User: The target is a pentapeptide repeat-containing protein from Anaerolineae.

Target sequence: MTVDEFLDKYYEGENNFEGVDLSGQNLEGLRLTDLNFSGANFAGANLEGAFLEGANLTNANLSGANLRGAELDRTNLTGANTAGANFDGAFFSSTIMPDGSVK

Starting minibinder: QNIDTSKAGPQTIKVGGKNYRLALAVDAKGIYYARIRPPNPEKVTPDNDRLFEGKSYEEAAKKAVAFAESIQ

Co-folded model of the target and the binder:
Amino acid sequence: MTVDEFLDKYYEGENNFEGVDLSGQNLEGLRLTDLNFSGANFAGANLEGAFLEGANLTNANLSGANLRGAELDRTNLTGANTAGANFDGAFFSSTIMPDGSVK
Amino acid sequence: QNIDTSKAGPQTIKVGGKNYRLALAVDAKGIYYARIRPPNPEKVTPDNDRLFEGKSYEEAAKKAVAFAESIQ
Repeated sequence: MTVDEFLDKYYEGENNFEGVDLSGQNLEGLRLTDLNFSGANFAGANLEGAFLEGANLTNANLSGANLRGAELDRTNLTGANTAGANFDGAFFSSTIMPDGSVK
Repeated sequence: QNIDTSKAGPQTIKVGGKNYRLALAVDAKGIYYARIRPPNPEKVTPDNDRLFEGKSYEEAAKKAVAFAESIQ
């Protein structure tokens, strides 16, 4: 799915993006609050500065993703693959980490 | 305030001698957002963490800065 196709569905009121493939896409600075991305593929995606508060990223593939400066309050990362992902400057508060621990 | 409104993402700004995390974003409807709060999560309370919206990064950021000034 392209970022433009994703934004069209989101604008139309879709909140469920389970299993979506957004790998390599540029999602920088988007407000993605409370969306369901369970099992989504974000490999190599740019999520720098994205607002992901309350988002469901359980079992998502974030390998190599850029999450610099992302807002991750109450984000659920349980089971996510974060190998090589960049979290520099991300804001963690009540965030469920890939191993199930809370930050 | 030396605020960069040319792009999304967080920055540290100083208001009234205190540092704040100012984070800018835009949604799918083209509404711009500014979230302002202390940079240290341990210092965040319900009274010093706010989200503002505007027609541009600049408008949203101005509201966030005005809030930070009001709680000095």

Advisor: All structures and binding effects discussed here are predictions, and none is measured.

User: What would you expect N40D+E42D in the binder to do to binding strength?

Advisor: Probably weaken it greatly, so the starting design remains the template, the best so far. Neither loop residue has a steady target contact beforehand, and the variant has no reliable docked position. Contacts don't explain this, though extra negative charge may be unwelcome near an acidic target.

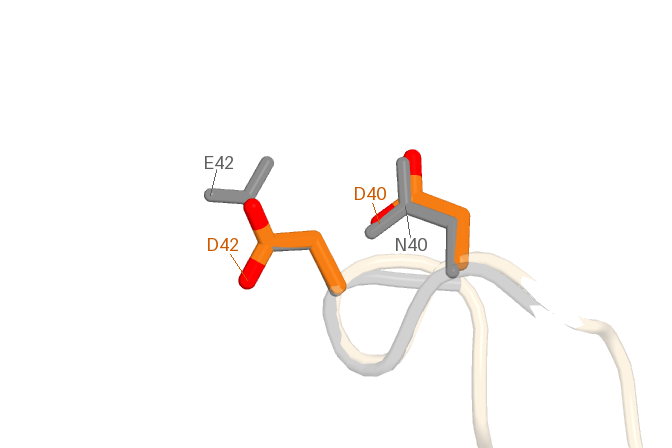
N40D+E42D overlaid on the template's pose, with old side chains gray, new ones orange and no target residue, blue elsewhere, near enough to draw. Throughout, dashed lines are the polar contacts of just the one model drawn; the text goes by what most predictions agree on, which may be fewer bonds.

User: Judge R21Y+R37N: does binding drop?

Advisor: Yes, predicted binding drops sharply. In the template, R21 on the binder's second strand forms a salt bridge with target E71 and hydrogen-bonds to the backbone of target G69 and G89. R37, on the third strand, pairs with target E71 and D73, and both arginines lie against target F91. The variant cannot be placed with confidence, plausibly because neutral side chains leave those acids without partners.

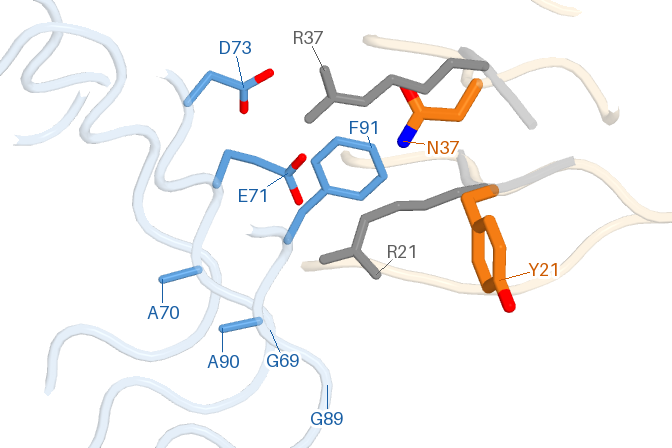
R21Y+R37N overlaid on the template's pose, near target G69, E71, D73, G89 and F91.

User: Does P10Y+Y33R leave binding better or worse than the template's?

Advisor: Far worse, by prediction, with no dependable binding arrangement. Binder P10, in a loop, originally rests on target G69, and Y33, on the third strand, on target R31. Tyrosine may be too bulky for the first spot, and arginine at the second would face a like charge.

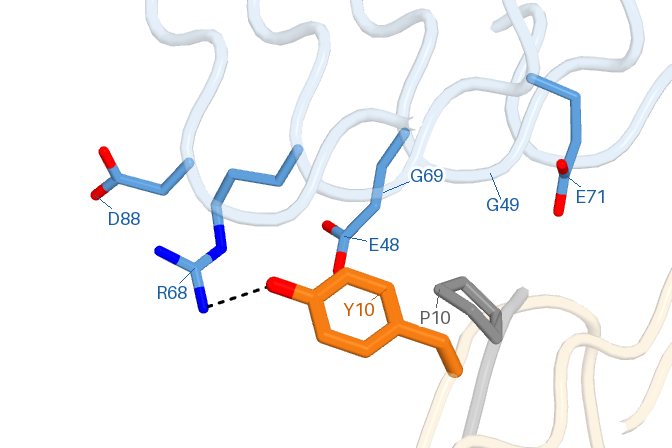
P10Y with target E48, G49, R68, G69 and E71.

User: Suppose G9K+Y33F goes in. What happens to binding?

Advisor: Predicted binding increases greatly, and this variant becomes the template. Binder F33 meets target R31 as the tyrosine did, and binder A25 now touches R31 too. In the loop, G9 only grazed target G49, whereas K9 sits near the like-charged target R68, which hardly looks helpful. Dropping the hydroxyl may let R31 settle against a more nonpolar patch, but the contacts explain little, and neither replacement can be credited alone.

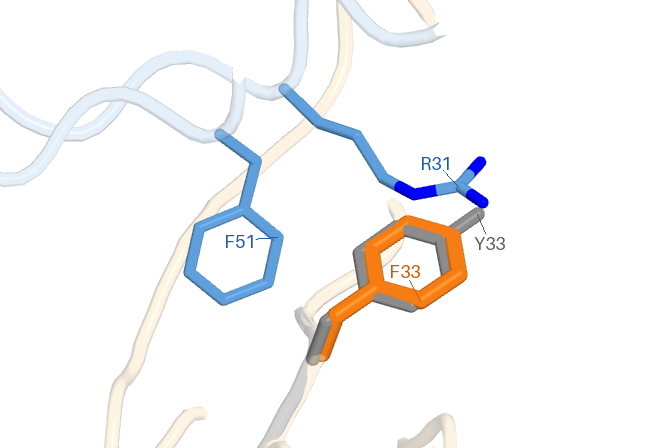
Y33F with target R31 and F51.

User: What effect would you expect from A25K+F33Q?

Advisor: Probably much weaker binding, and no convincing complex emerges. Binder A25, on the second strand, fits against target R31 and F51, with F33 also against R31. Lysine would bring bulk and positive charge next to that arginine, while glutamine removes the flat ring it seems to lean on.

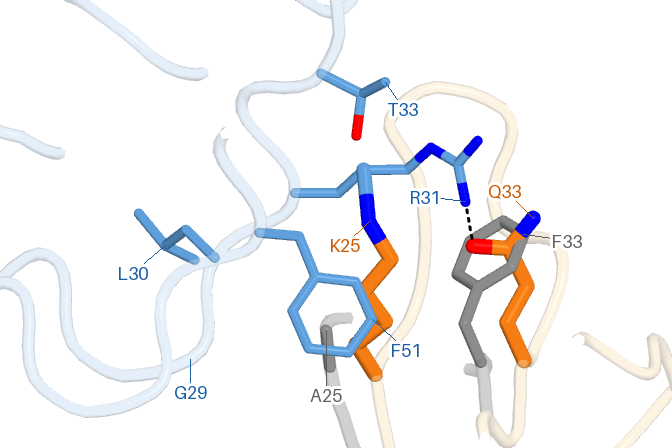
A25K+F33Q with target G29, L30, R31 and F51.

User: Does binding fall with A8P+A28P?

Advisor: No, it is predicted to climb, and both prolines enter the template. Both sit in binder loops. A8 touched target G29, and P8 adds target E28. A28 touched Y10 and Y11 on a target helix, and P28 also reaches L7. Proline offers more nonpolar surface and restricts the backbone, so either loop may now fit more snugly.

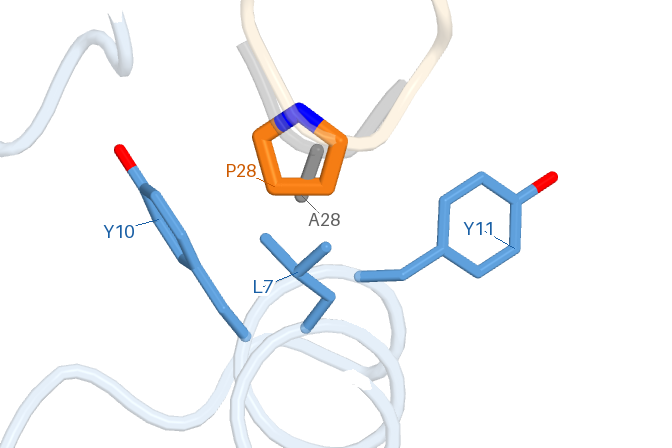
A28P with target L7, Y10 and Y11.

User: Is P8A+R21V better or worse than the template?

Advisor: Much worse in the prediction, which finds no trustworthy pose. Alanine undoes the proline that reached target E28. Valine cannot reproduce binder R21's salt bridge to target E71 or its hydrogen bond to the target G89 backbone. Since earlier designs dock with A8, losing the arginine is the likelier cause.

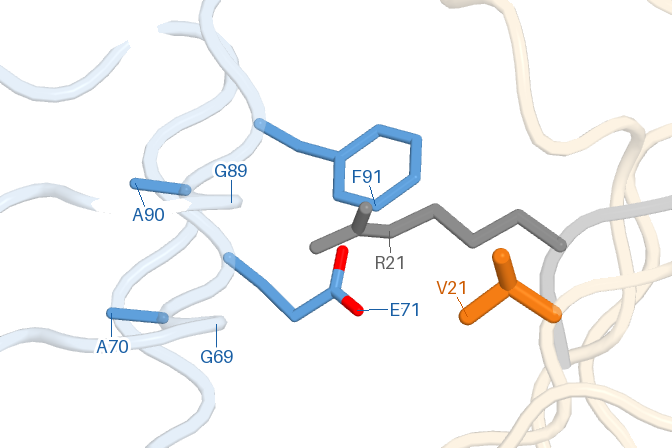
R21V with target G69, E71, G89 and F91.

User: What happens to binding with F33Y+R37M?

Advisor: Modelled binding decreases. Binder Y33 still meets target R31. M37 keeps the arginine's contact with target F91 but loses the salt bridges to target E71 and D73, while binder R35 picks up E71. Methionine seems to cover only the nonpolar half of arginine's job, although the restored hydroxyl may also cost something.

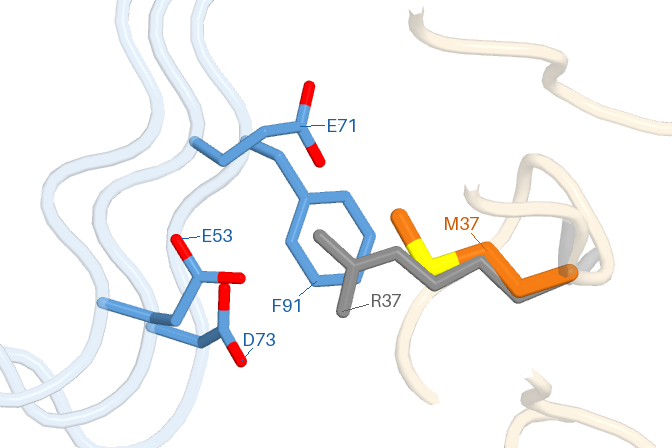
R37M with target E53, E71, D73 and F91.

User: What would K29F+P39Q do to binding, if anything?

Advisor: Probably nothing, so the template stands. Binder F29 lies against target Y11 as the lysine did, and position 39 only brushes target F91 with either side chain. Binder P28 loses touch with target L7, at no evident net cost. These loop positions appear tolerant.

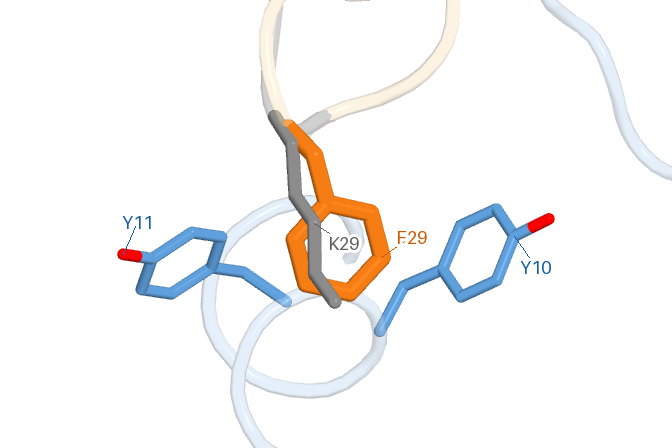
K29F with target Y10 and Y11.

User: Judge F33G+L51Y: does binding drop?

Advisor: Yes, the prediction has it dropping. Glycine gives up binder F33's contact with target R31. On the binder's fourth strand, Y51 presses against target R31 and F51, which leucine scarcely reached, and binder D27 also meets R31. However, binder A25 loses R31 and binder P28 loses target Y11. The new ring may partly fill in for the missing one without preserving the surrounding fit.

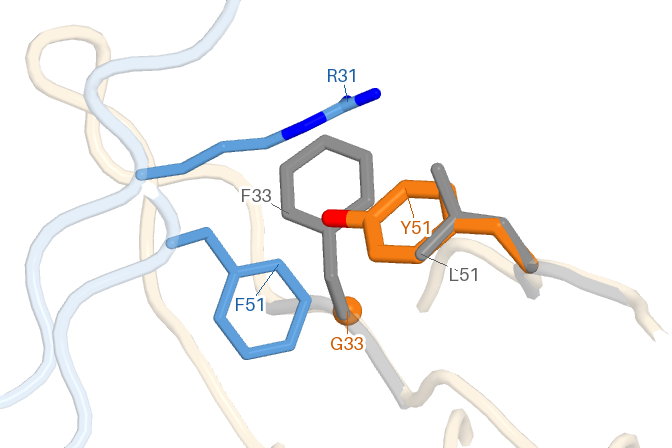
F33G+L51Y with target R31 and F51.

User: With K29Y+R37K, does the binder hold the target more or less tightly than the template does?

Advisor: Neither; predicted binding looks about equal, and the template is unchanged. Binder K37 keeps the salt bridges to target E71 and D73 and the contact with target F91, suggesting that a long, positive side chain suffices here. Binder Y29 stays against target Y11 and adds a hydrogen bond to its backbone, while binder P28 slips off target L7.

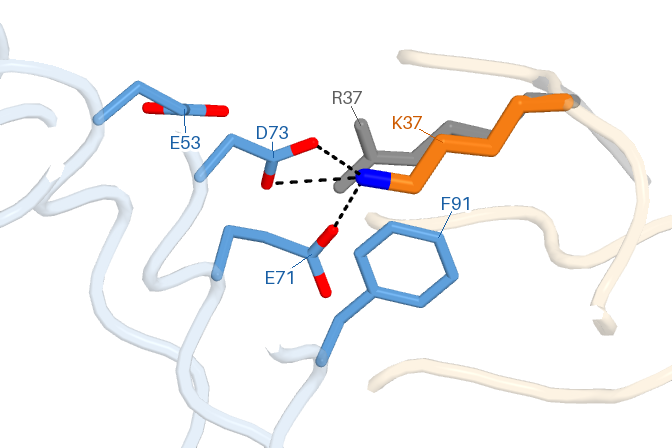
R37K with target E53, E71, D73 and F91.

User: Suppose R21V+R37A is introduced. What happens?

Advisor: Computed binding decreases steeply, and the docking becomes uncertain. Both binder arginines paired with target E71 and flanked target F91, with R37 also holding target D73. Short, uncharged side chains presumably can neither complement the acids nor cover the ring as well.

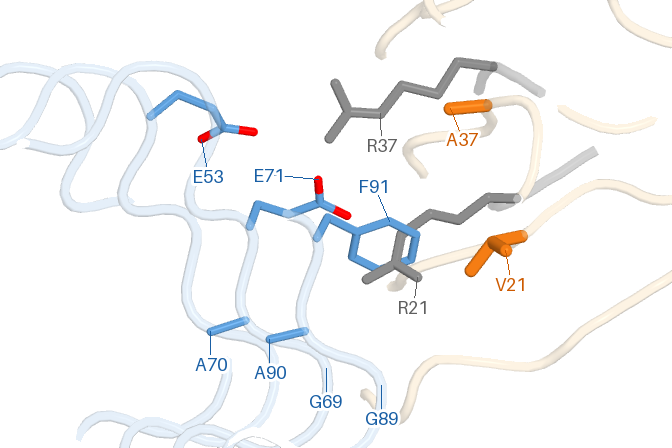
R21V+R37A with target E53, E71, G89 and F91.

User: How would you expect P28A+F33Y to affect binding?

Advisor: It probably weakens it a great deal. Binder A28 keeps target Y10 and Y11 but loses L7, and binder Y33 still contacts target R31. That small change doesn't explain the size of the fall, especially as other variants lose L7 harmlessly. Loop stiffness or the hydroxyl may matter more than the contacts reveal.

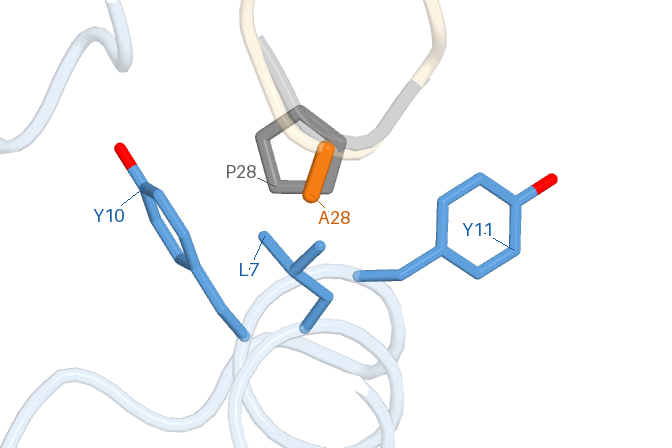
P28A with target L7, Y10 and Y11.

User: Does binding suffer with R21K+R35Y?

Advisor: Yes, it is predicted to drop heavily, with no credible pose. Binder R35, on the third strand, lies over target F51 and pairs with target E53 and D73, salt bridges that tyrosine cannot make. K21 keeps its charge but may not span target E71 and the G89 backbone as arginine does. Either replacement could be responsible.

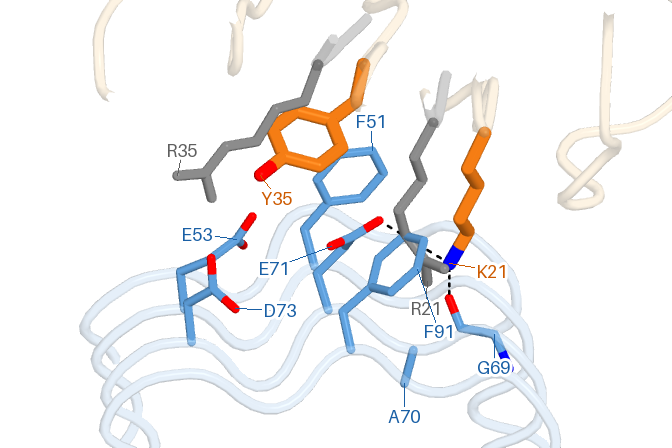
R21K+R35Y with target F51, E53, E71, D73 and F91.

User: Is binding better or worse with L24M+R37M?

Advisor: Far worse, as modelled. Position 24, on the binder's second strand, only skims target G49 and F51 either way, and methionine loses a faint touch on target G29. Binder M37 again keeps target F91 but forfeits E71 and D73, with binder R35 taking up E71. Both M37 variants decline, which points to the lost charge, though contacts don't explain why this one falls further.

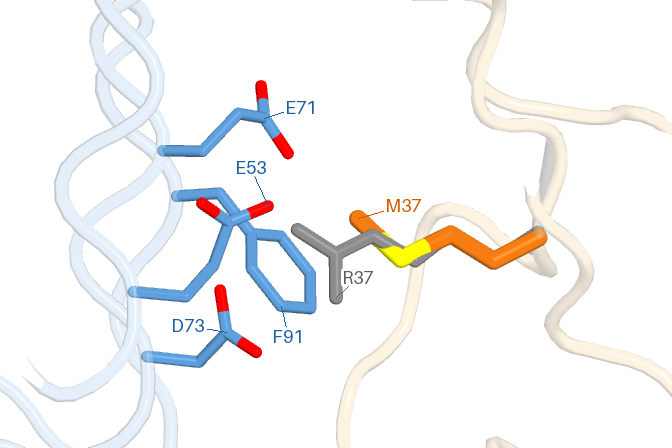
R37M with target E53, E71, D73 and F91.

User: What happens to binding if P8H+R37W goes in?

Advisor: Expected binding decreases sharply, and the binder finds no settled position. Histidine replaces the compact proline against target E28 and G29. Tryptophan could in principle stack on target F91, but it is bulky and cannot form binder R37's salt bridges with target E71 and D73.

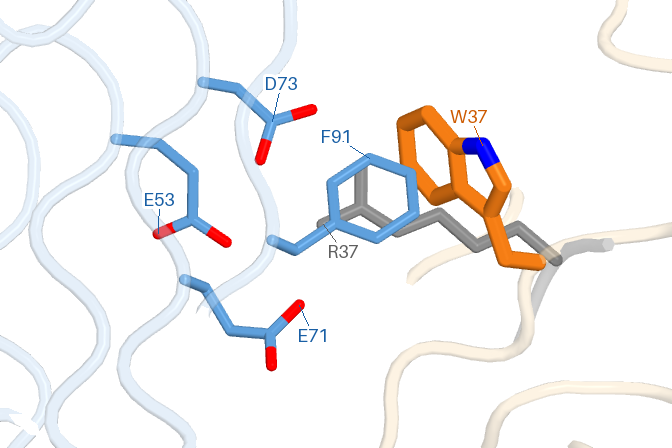
R37W overlaid on the template's pose, near target E53, E71, D73 and F91.

User: What would you expect of P28G+P41V?

Advisor: Probably a large loss of binding. Binder G28 hardly reaches target L7, Y10 and Y11, and V41 only grazes target F91, where the loop's proline sat firmly. Binder V44 gains F91 and binder R35 gains target E71, but binder A25 loses target R31. Removing these prolines likely thins the contacts and loosens both loops.

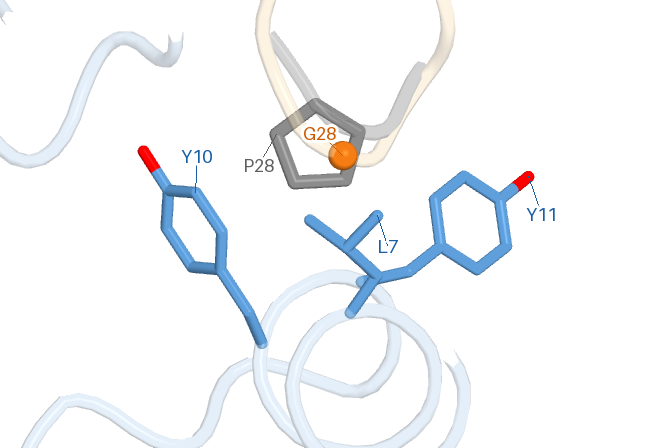
P28G with target L7, Y10 and Y11.

User: Judge A23R+P41N: does binding drop?

Advisor: Yes, steeply in the prediction, and the pose is unresolved. Binder A23, on the second strand, tucks against target F51 and E71. Arginine might seem a match for that acid, but there is probably too little room. Asparagine also puts a polar group where binder P41 met target F91.

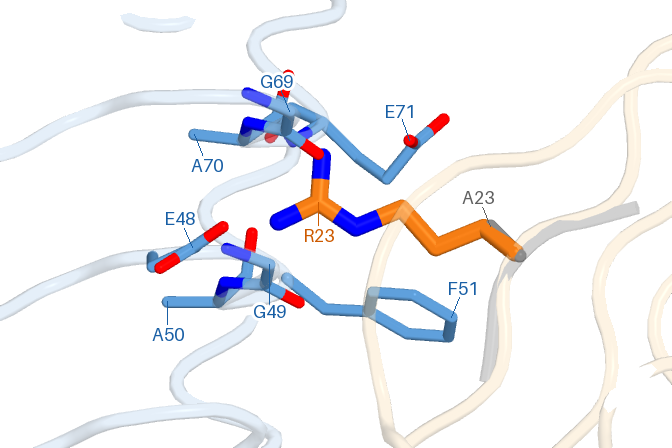
A23R overlaid on the template's pose, near target G49, F51, G69 and E71.

User: Does P8N+P28F leave binding better or worse?

Advisor: Much worse, by prediction. Binder N8 keeps target E28 and G29 and adds a hydrogen bond to the E28 backbone. Binder F28 retains target Y10 and Y11 but not L7, and binder R35 comes off target F51. The extra hydrogen bond and larger ring apparently cannot make up for the shape or rigidity of the prolines.

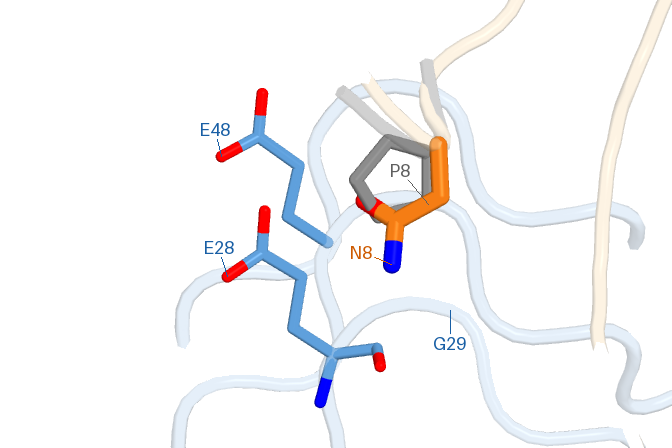
P8N with target E28, G29 and E48.

User: Which design is best overall, and what does this target want from a binder?

Advisor: The best carries A8P+G9K+A28P+Y33F. It has a confidently modelled interface and is predicted to bind far better than the start.

Final sequence: QNIDTSKPKPQTIKVGGKNYRLALAVDPKGIYFARIRPPNPEKVTPDNDRLFEGKSYEEAAKKAVAFAESIQ

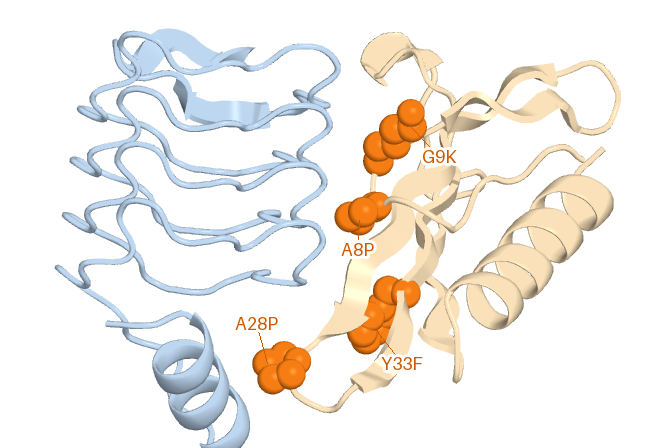
The whole final complex, with the target pale blue, the binder pale orange and side chains that differ from the start as orange spheres.

Every variant changes a pair of residues, so preferences at single positions are inferences. The predictions favor long, positive side chains at binder positions 21, 35 and 37, facing target E53, E71 and D73 and lying against target F51 and F91. Arginine is the supported choice at 21 and 35, while lysine also appears to serve at 37.

On the binder's second strand, V26 makes backbone hydrogen bonds with target G29 and R31, and the predictions favor small alanines at 23 and 25, against target F51. They also favor phenylalanine at binder 33, against target R31, and prolines in the binder's loops: P8 at target E28 and G29, P10 at G69, P28 at L7, Y10 and Y11, and P41 at F91. Binder positions 29 and 39 look forgiving, and K9's own contribution is unclear.

The changes to avoid, on these predictions, are neutralizing the interface arginines, putting long charged side chains at binder 23 or 25, placing positive charge opposite target R31, making the loop at binder 40 and 42 more acidic, and giving up the prolines that touch the target.